# Variant-by-variant redesign of a minibinder against YflN

The target is the putative metallo-hydrolase YflN, and the binder is a small helical protein.

Target sequence: MQLHRIQGYIQTMYLAEYPDKLLLLDGASRADIPHLKDFIEHQLHRPFSDLKLVVVTHMHPDHAGGAHKLRDLTGCKLLAAKRENQWYSGVDGWLMHLTDLMLARWMANRMRKPKQNLWYSRKLKPDIELIDGQFIPGFDDWQVLETLGHTDRDLSVYHSEQDVLYVADLMVQVKKHLIAPFPIFHPNQYRQSLKRVFEMNPQCLLLAHGGEVTLDEKAYQHILNTAPTKPMTHWRVTKVKAKGLLFALFRRK

Starting binder sequence: MSEYLLTFLAVFILFNSNNPKIRKAIQKALGIDDEDLNYIVREFARAFGGFYYDDDDDDDFFR

In silico complex, binder last:
Amino acid sequence: MQLHRIQGYIQTMYLAEYPDKLLLLDGASRADIPHLKDFIEHQLHRPFSDLKLVVVTHMHPDHAGGAHKLRDLTGCKLLAAKRENQWYSGVDGWLMHLTDLMLARWMANRMRKPKQNLWYSRKLKPDIELIDGQFIPGFDDWQVLETLGHTDRDLSVYHSEQDVLYVADLMVQVKKHLIAPFPIFHPNQYRQSLKRVFEMNPQCLLLAHGGEVTLDEKAYQHILNTAPTKPMTHWRVTKVKAKGLLFALFRRK
Amino acid sequence: MSEYLLTFLAVFILFNSNNPKIRKAIQKALGIDDEDLNYIVREFARAFGGFYYDDDDDDDFFR
């Protein structure tokens, strides 16, 4: 198995290559599909339909945004954590979805990326649903792990033979620092997940926002000590900031 | 529901902060001037972009 690192629109993509099949570690953004197609066809010299399976680690636009379109174009299977409900459910979920799409666009603008269509369905329809510790059908050299906390359904994927762990948004690299992601919906689960990954001590961690890193004790303690103890969400941040802005603007007038 | 609507509106202001027509509409709707809108935009940009700050580059954005 050969792992390819591909720079995406706002995140890093990882493609596992086999002689007869390809596995994508996460569902990318909707904007990544032409680049991924070009990589497979013109760098790997393989038909796009060699993409057989996509792991969707969670529902944010840069992780789930390409999933359904990739299935439509390639016939691949979509894999996600087994859940009884949708992440973006109800009216609140609809608003959260629109908000996350705008935040992804805003992040792309700050990264000086051209405008791209990021739209995707807020409802994921996976072909395969796995629970913690299960091996991926057809790619049984990979194991899924539930690394919850950023959301309620985050997966990481572990390749034991090469000792490589893709952790999606469990941590983010900014220059040479590893930090906790934003948001964190479940801080207690987040700490448990971070501890589990630290104790596994894989030779290589693969980040969606960063690259190939290791998690030494200093970095682990830093993330652990600075991670929130209460849910740190866009709503909570907005509520606090809006109150402060209202008082600040009142005083200035 | 109101919490998610407030967040959507905050992000809408942030996302459209560089569109002159939308800026003018927001300023009229909120009864604020351009300086106040710039202050609001900077504060939400800090809030949503701001768990890590690069000491050498104020234009860097992280998740």

Every structure and every outcome described here was computed by structure prediction; none was measured.

1. The first variant combined E to Q at position 3, V to R at position 11 and A to Q at position 47. In the starting design, E3 and V11 sat on the binder's first helix, E3 against the target's W235 and V11 against its T99, M102 and L103. A47, on the third helix, only grazed V237 and K241. The combination was strongly disfavored by the calculation, so the starting design remained the running best. The model did not settle on a trustworthy placement, leaving no new contacts to read. One likely cost is the arginine, which brings charge and bulk to a mostly nonpolar spot.

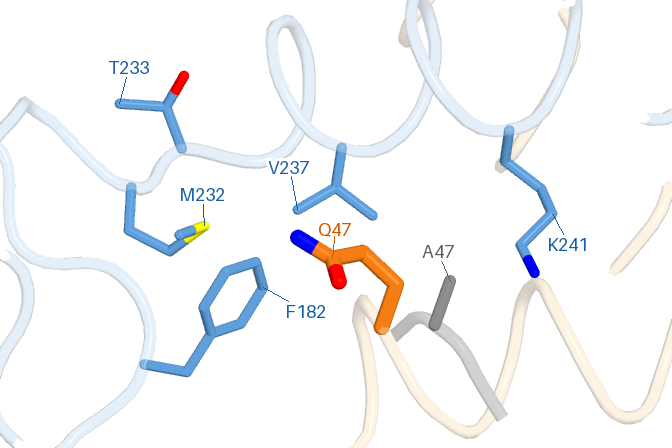
A47Q laid onto the earlier design's pose, with the old side chain gray, the new one orange and the target's F182, M232, T233, V237 and K241 blue. Each close-up shows one of several predicted models, with close polar atoms joined by dashes; the description keeps to bonds found in a majority of the models.

2. Next came V to L at position 11 and L to I at position 14, both on the first helix. V11 lay against the target's T99, M102 and L103, and L14 against its W106. The predicted effect was negative, and neither replacement was kept. Again no reliable placement emerged, so the contacts cannot explain the loss. Both new residues are as oily as the old ones, which suggests that side-chain shape matters here as well as greasiness.

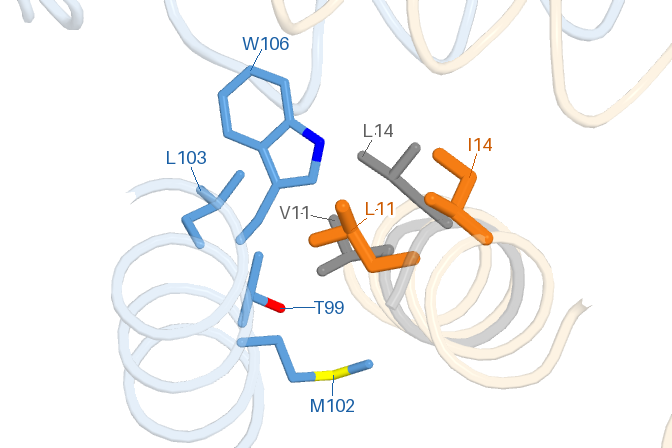
V11L and L14I beside the target's T99, M102, L103 and W106.

3. This variant carried E to H at position 3, F to Y at position 8 and F to H at position 51. E3 touched the target's W235; F8, also on the first helix, filled a nonpolar patch of L95, L98 and M102; F51, on the third helix, rested on F182 and M232. The set was predicted to be deleterious and was dropped. The computed pose was too uncertain to show what replaced those contacts. A plausible contributor is tyrosine's hydroxyl, a polar group placed among oily target side chains.

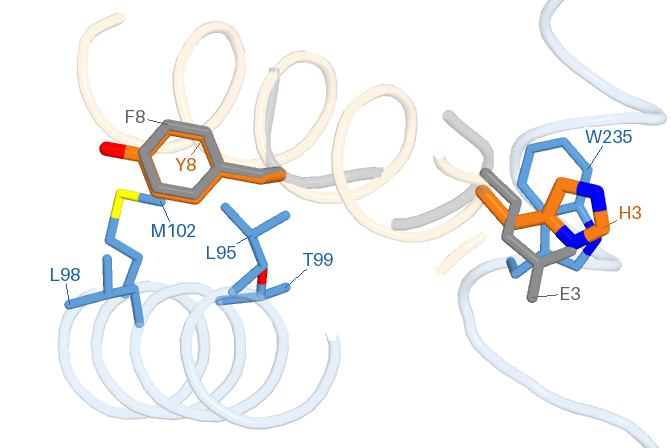
F8Y and E3H near the target's L95, L98, T99, M102 and W235.

4. F to H at position 51 returned, now with Y to K at position 4 and F to Y at position 48. Y4, on the first helix, touched the target's D92, L95 and M96. F48, on the third, met L103, W106, H234 and V237, while F51 lay on F182 and M232. This variant was favored by the calculation, and all three replacements were carried forward. K4 kept its neighbors and added W235; Y48 kept its own and gained a hydrogen bond to T238; H51 held F182 but left M232. The pose shifted, and the binder's F61 reached H177. Lysine's positive charge probably suits the acidic D92, though the shared gain cannot be assigned to one edit.

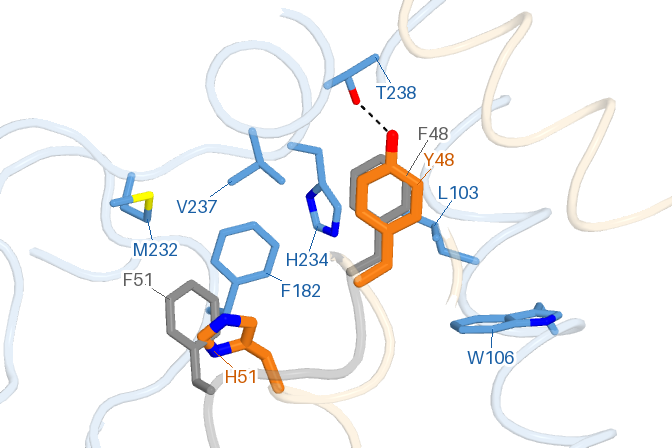
F48Y and F51H with the target's L103, W106, F182, M232, H234, V237 and T238.

5. The fifth variant paired I to E at position 32 with Y to D at position 48. I32, in a loop, came only marginally near the target's K253. Y48 was packed among L103, W106, H234 and V237 and hydrogen-bonded to T238. A large predicted loss followed, and the running best stood. No dependable pose was available for the new side chains. Aspartate is small, charged and without a ring, so it probably cannot replace tyrosine's broad aromatic surface.

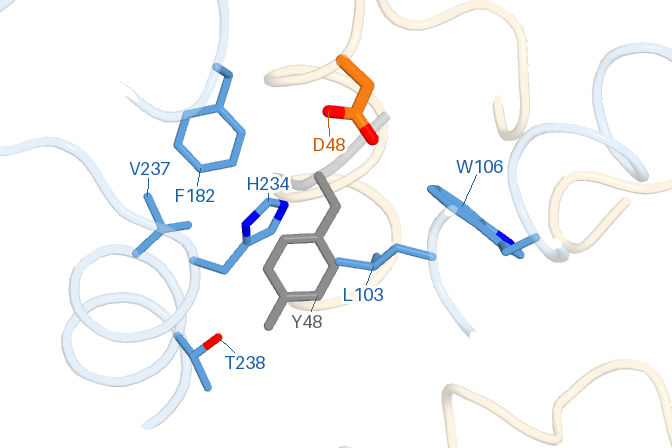
Y48D laid onto the earlier design's pose, with the target's L103, W106, F182, H234, V237 and T238.

6. Here the replacements were K to N at position 4, Y to N at position 53 and F to Y at position 61. K4 touched the target's D92, L95, M96 and W235; Y53, in a loop, touched M111; F61, on the short last helix, lay against K175 and H177. The predicted effect was negative, and nothing was carried forward. N4 lost W235, N53 made only marginal contact near R110 and V174, and Y61 moved to R110. As the pose shifted, L6 traded T238 for W235, and T7 let go of both. Asparagine is shorter than lysine and uncharged, which may explain part of the loss.

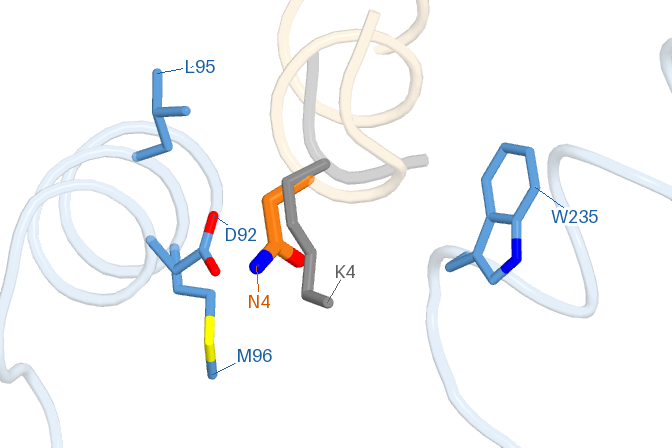
K4N near the target's D92, L95, M96 and W235.

7. This trio was V to A at position 11, D to E at position 36 and F to L at position 44. V11 touched the target's T99, M102 and L103. On the third helix, D36 lay on L249 with a salt bridge to R252, and F44 covered T238, K241, A242 and L245. The calculation disfavored the variant, which was set aside. A11 no longer reached T99, E36 kept L249 without the salt bridge, and L44 held no lasting contact. The smaller side chains at positions 11 and 44 probably left nonpolar surface uncovered.

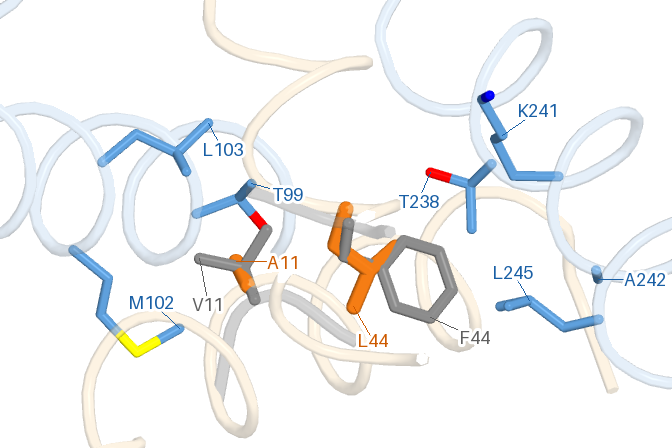
V11A and F44L by the target's T99, M102, L103, T238, K241, A242 and L245.

8. D to E at position 36 was tried again, this time with F to M at position 15. F15, near the end of the first helix, rested on the target's R105 and W106; D36 touched L249 and paired with R252. This was a predicted gain, and M15 and E36 joined the running best. M15 kept its neighbors and added M102, while E36 preserved both the L249 contact and the salt bridge. Elsewhere, E35 lost its own salt bridge with R252, and F61 exchanged H177 for M107. Methionine's flexible, nonpolar chain may fit this mixed patch more easily than a rigid ring.

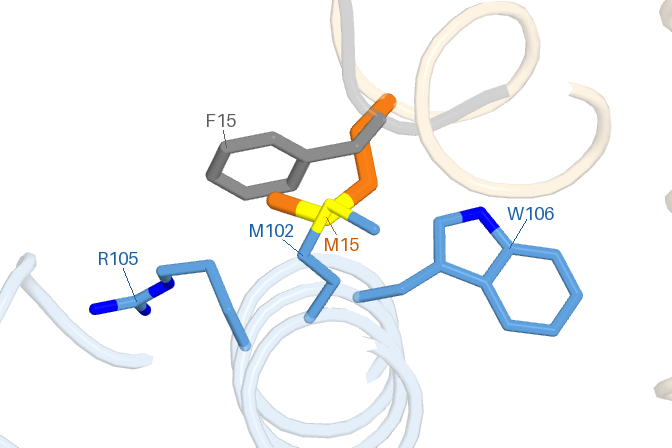
F15M beside the target's M102, R105 and W106.

9. The replacements were Y to E at position 39, F to L at position 44 and G to A at position 49, all on the third helix. Y39 lay on the target's L245, F44 on T238, K241 and L245, and G49 only brushed W106. The variant was predicted to be strongly deleterious and was not kept. E39 and L44 had no steady contact, while A49 behaved much as glycine had. On the first helix, E3 lost K239 and T7 lost T238. Exchanging an aromatic ring for a charge beside the oily L245 is a likely part of the problem.

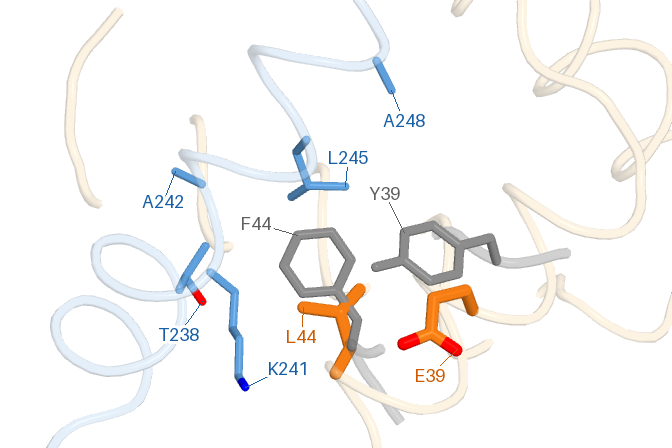
F44L and Y39E around the target's T238, K241, A242, L245 and A248.

10. Two acidic residues were introduced: M to E at position 15 and D to E at position 57. M15 touched the target's M102, R105 and W106; D57, on the last helix, had no steady partner. The change was predicted to be neutral, so the running best stayed as it was. E15 kept M102 and R105 but gave up W106, and E57 remained without a partner. The binder's Y53 gained R110. Glutamate's attraction to the positive R105 may roughly offset the lost nonpolar contact.

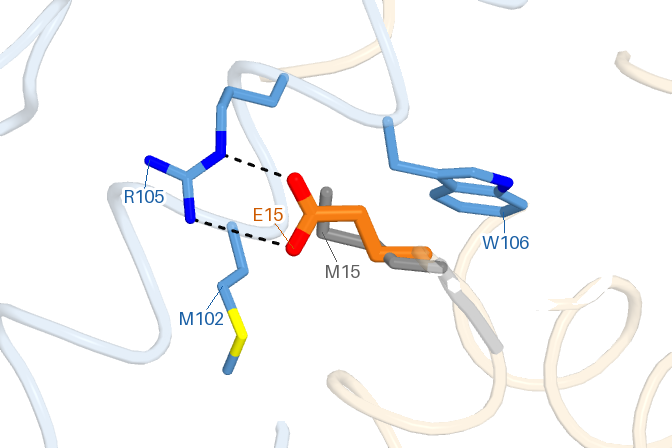
M15E with the target's M102, R105 and W106.

11. This variant reversed charge twice, with K to D at position 4 and E to R at position 36. K4 touched the target's D92, L95, M96 and W235; E36 lay on L249 and formed a salt bridge with R252. It was disfavored by the calculation, and neither edit was retained. D4 lost W235 and sat close to D92, while R36 left L249 and packed against R252. E3 also lost its salt bridge with K239. Like charges now faced each other at both sites, and that repulsion is a reasonable explanation.

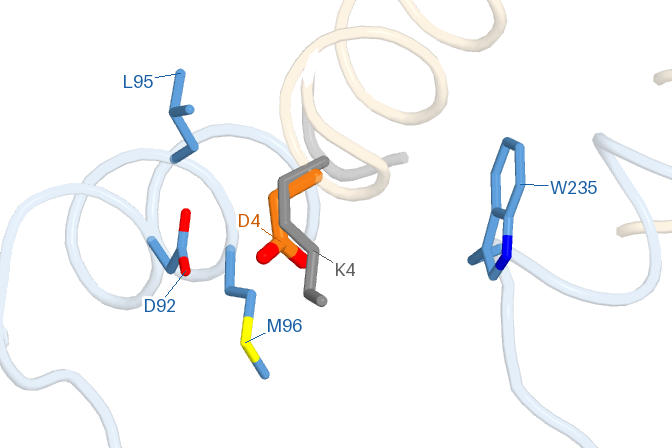
K4D near the target's D92, L95, M96 and W235.

12. M to L at position 15 was combined with F to L at position 62. M15 rested on the target's M102, R105 and W106, and F62, near the binder's end, on F182. The predicted effect was positive, and both leucines entered the running best. L15 touched the same residues as methionine had, while L62 left F182 and came only marginally near M107. These contacts do not explain the improvement.

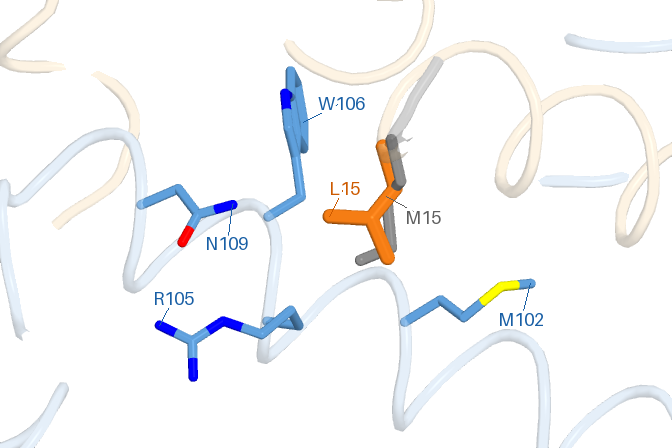
M15L with the target's M102, R105, W106 and N109.

13. The edits were V to A at position 11, L to E at position 15 and Y to E at position 39. V11 touched the target's T99, M102 and L103, L15 touched M102, R105 and W106, and Y39 touched L245. The calculation returned a large predicted loss, and the running best was unchanged. A11 lost T99 and E39 had no steady contact. E15 formed a salt bridge with R105 but left W106. The pose shifted, and E43 no longer packed on K241. Lost nonpolar contact at positions 11 and 39 probably outweighed the new ion pair.

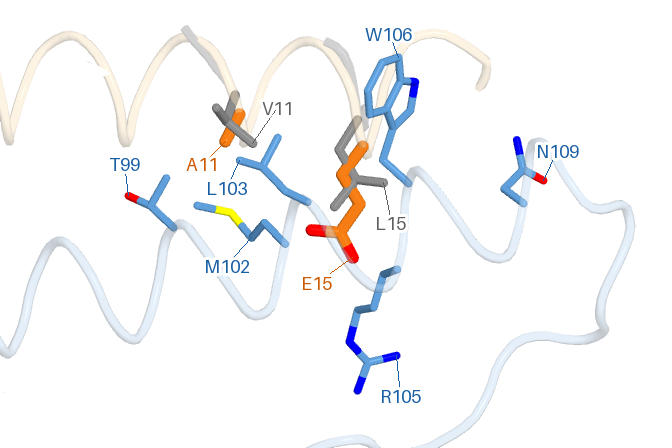
L15E and V11A by the target's T99, M102, L103, R105, W106 and N109.

14. Here L became F at position 6, E became R at position 36 and A became V at position 45. L6 touched the target's T238, E36 its L249 and A45 its W106. The set was strongly disfavored by the calculation and discarded. F6 spread over W235, T238 and A242, but V45 lost W106 and R36, still on L249, sat near the like-charged R252. E3's salt bridge with K239 and T7's contact with T238 also disappeared. Repulsion at position 36 is one probable cost, which the phenylalanine's wider contact did not make good.

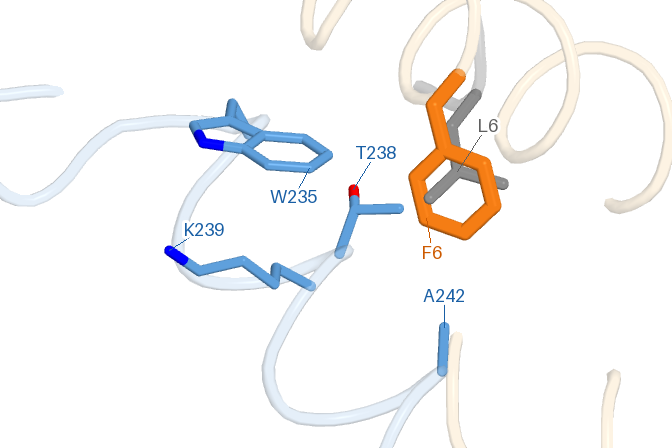
L6F near the target's W235, T238, K239 and A242.

15. This variant held F to I at position 8, L to F at position 15 and I to V at position 40. F8 packed against the target's L95, L98 and M102, L15 against M102, R105 and W106, and I40, on the third helix, against L245. It was predicted to be highly deleterious, so none of the three was kept. The modelled placement was not reliable enough to trace new contacts. Loss of the aromatic ring at position 8 may have contributed.

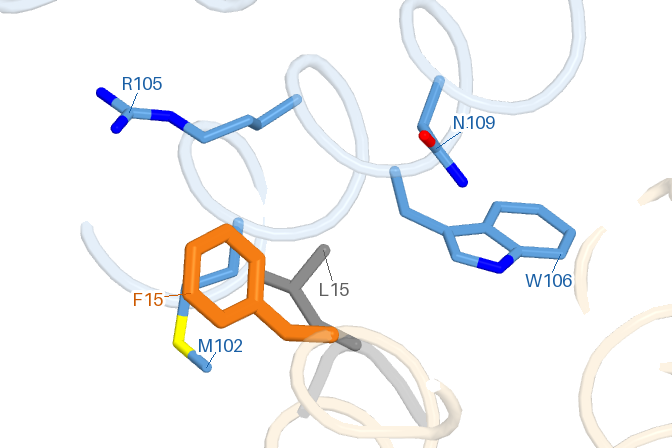
L15F with the target's M102, R105, W106 and N109.

16. L to E at position 15 was joined by G to A at position 49 and D to I at position 58. L15 touched the target's M102, R105 and W106; G49 had no steady contact; D58, on the last helix, made a hydrogen bond from its backbone to R110. The variant was predicted to be beneficial, and all three replacements were carried forward. E15 kept M102 and R105, A49 now packed on W106, and I58 had no steady partner. H51 gained F182 and a hydrogen bond to the backbone of A180, Y52 gained V172, and Y48 left W106. Alanine's small nonpolar side chain may help by covering part of W106, but the edits were not separated.

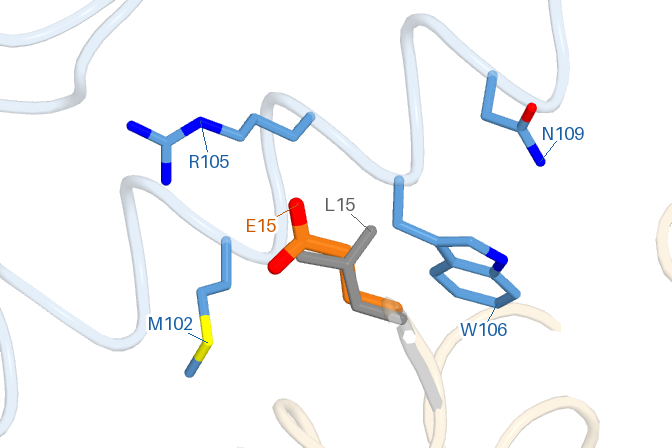
L15E beside the target's M102, R105, W106 and N109.

17. The replacements were K to H at position 4, T to L at position 7 and F to E at position 61. K4 touched the target's D92, L95, M96 and W235, T7 touched H234, W235 and T238, and F61 lay on R110. A large predicted loss resulted, and the running best was retained. H4 gained a hydrogen bond to D92 but lost W235; L7 reached T99 but lost T238; E61 added a salt bridge with R110. Nearby, L5 lost L95 and Y52 lost P181. Leucine cannot offer threonine's polar group near T238, a possible reason that the new polar contacts did not compensate.

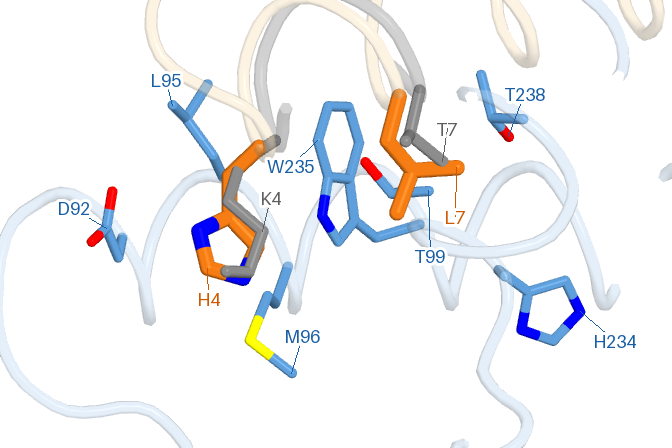
K4H and T7L near the target's D92, L95, M96, T99, H234, W235 and T238.

The overall best design is the sixteenth variant, predicted to be far better than the starting binder. It differs from it by Y4K, F15E, D36E, F48Y, G49A, F51H, D58I and F62L.

Final binder sequence: MSEKLLTFLAVFILENSNNPKIRKAIQKALGIDDEELNYIVREFARAYAGHYYDDDDIDDFLR

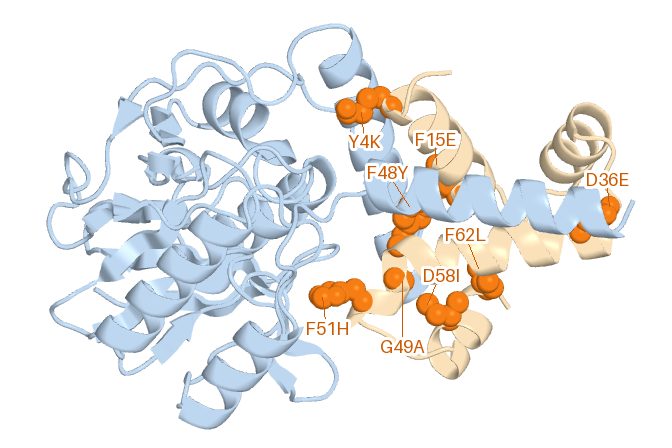
The whole final complex, with the target pale blue, the binder pale orange and the side chains that differ from the start shown as orange spheres.

What this target wants, as far as the predictions show, is a nonpolar core with well-placed charges around it. No edit was tested alone, so each lesson is provisional.

On the first helix, the predictions favor keeping V11 against T99, M102 and L103, since variants with alanine, leucine or arginine there all lost. They also favor F8 against L95, L98 and M102; tyrosine and isoleucine both appeared in losing sets. At position 4, lysine suits the site beside D92 and W235, while asparagine, aspartate and histidine each lost the W235 contact. Position 15 is more tolerant: methionine, leucine and glutamate all appeared in improved designs, but glutamate's result depended on its companions.

On the third helix, the predictions favor aromatic residues at positions 39 and 44, near L245, and tyrosine at 48, where it can hydrogen-bond to T238. An acidic residue suits position 36, near R252. Small alanines at 45 and 49 fit against W106, although A49 also appeared in a losing set.

What to avoid, on this evidence, is charge within the oily patches, arginine facing R252, aspartate facing D92, and trimming the large side chains that cover L245. A new salt bridge or hydrogen bond is not enough if the surrounding packing is lost.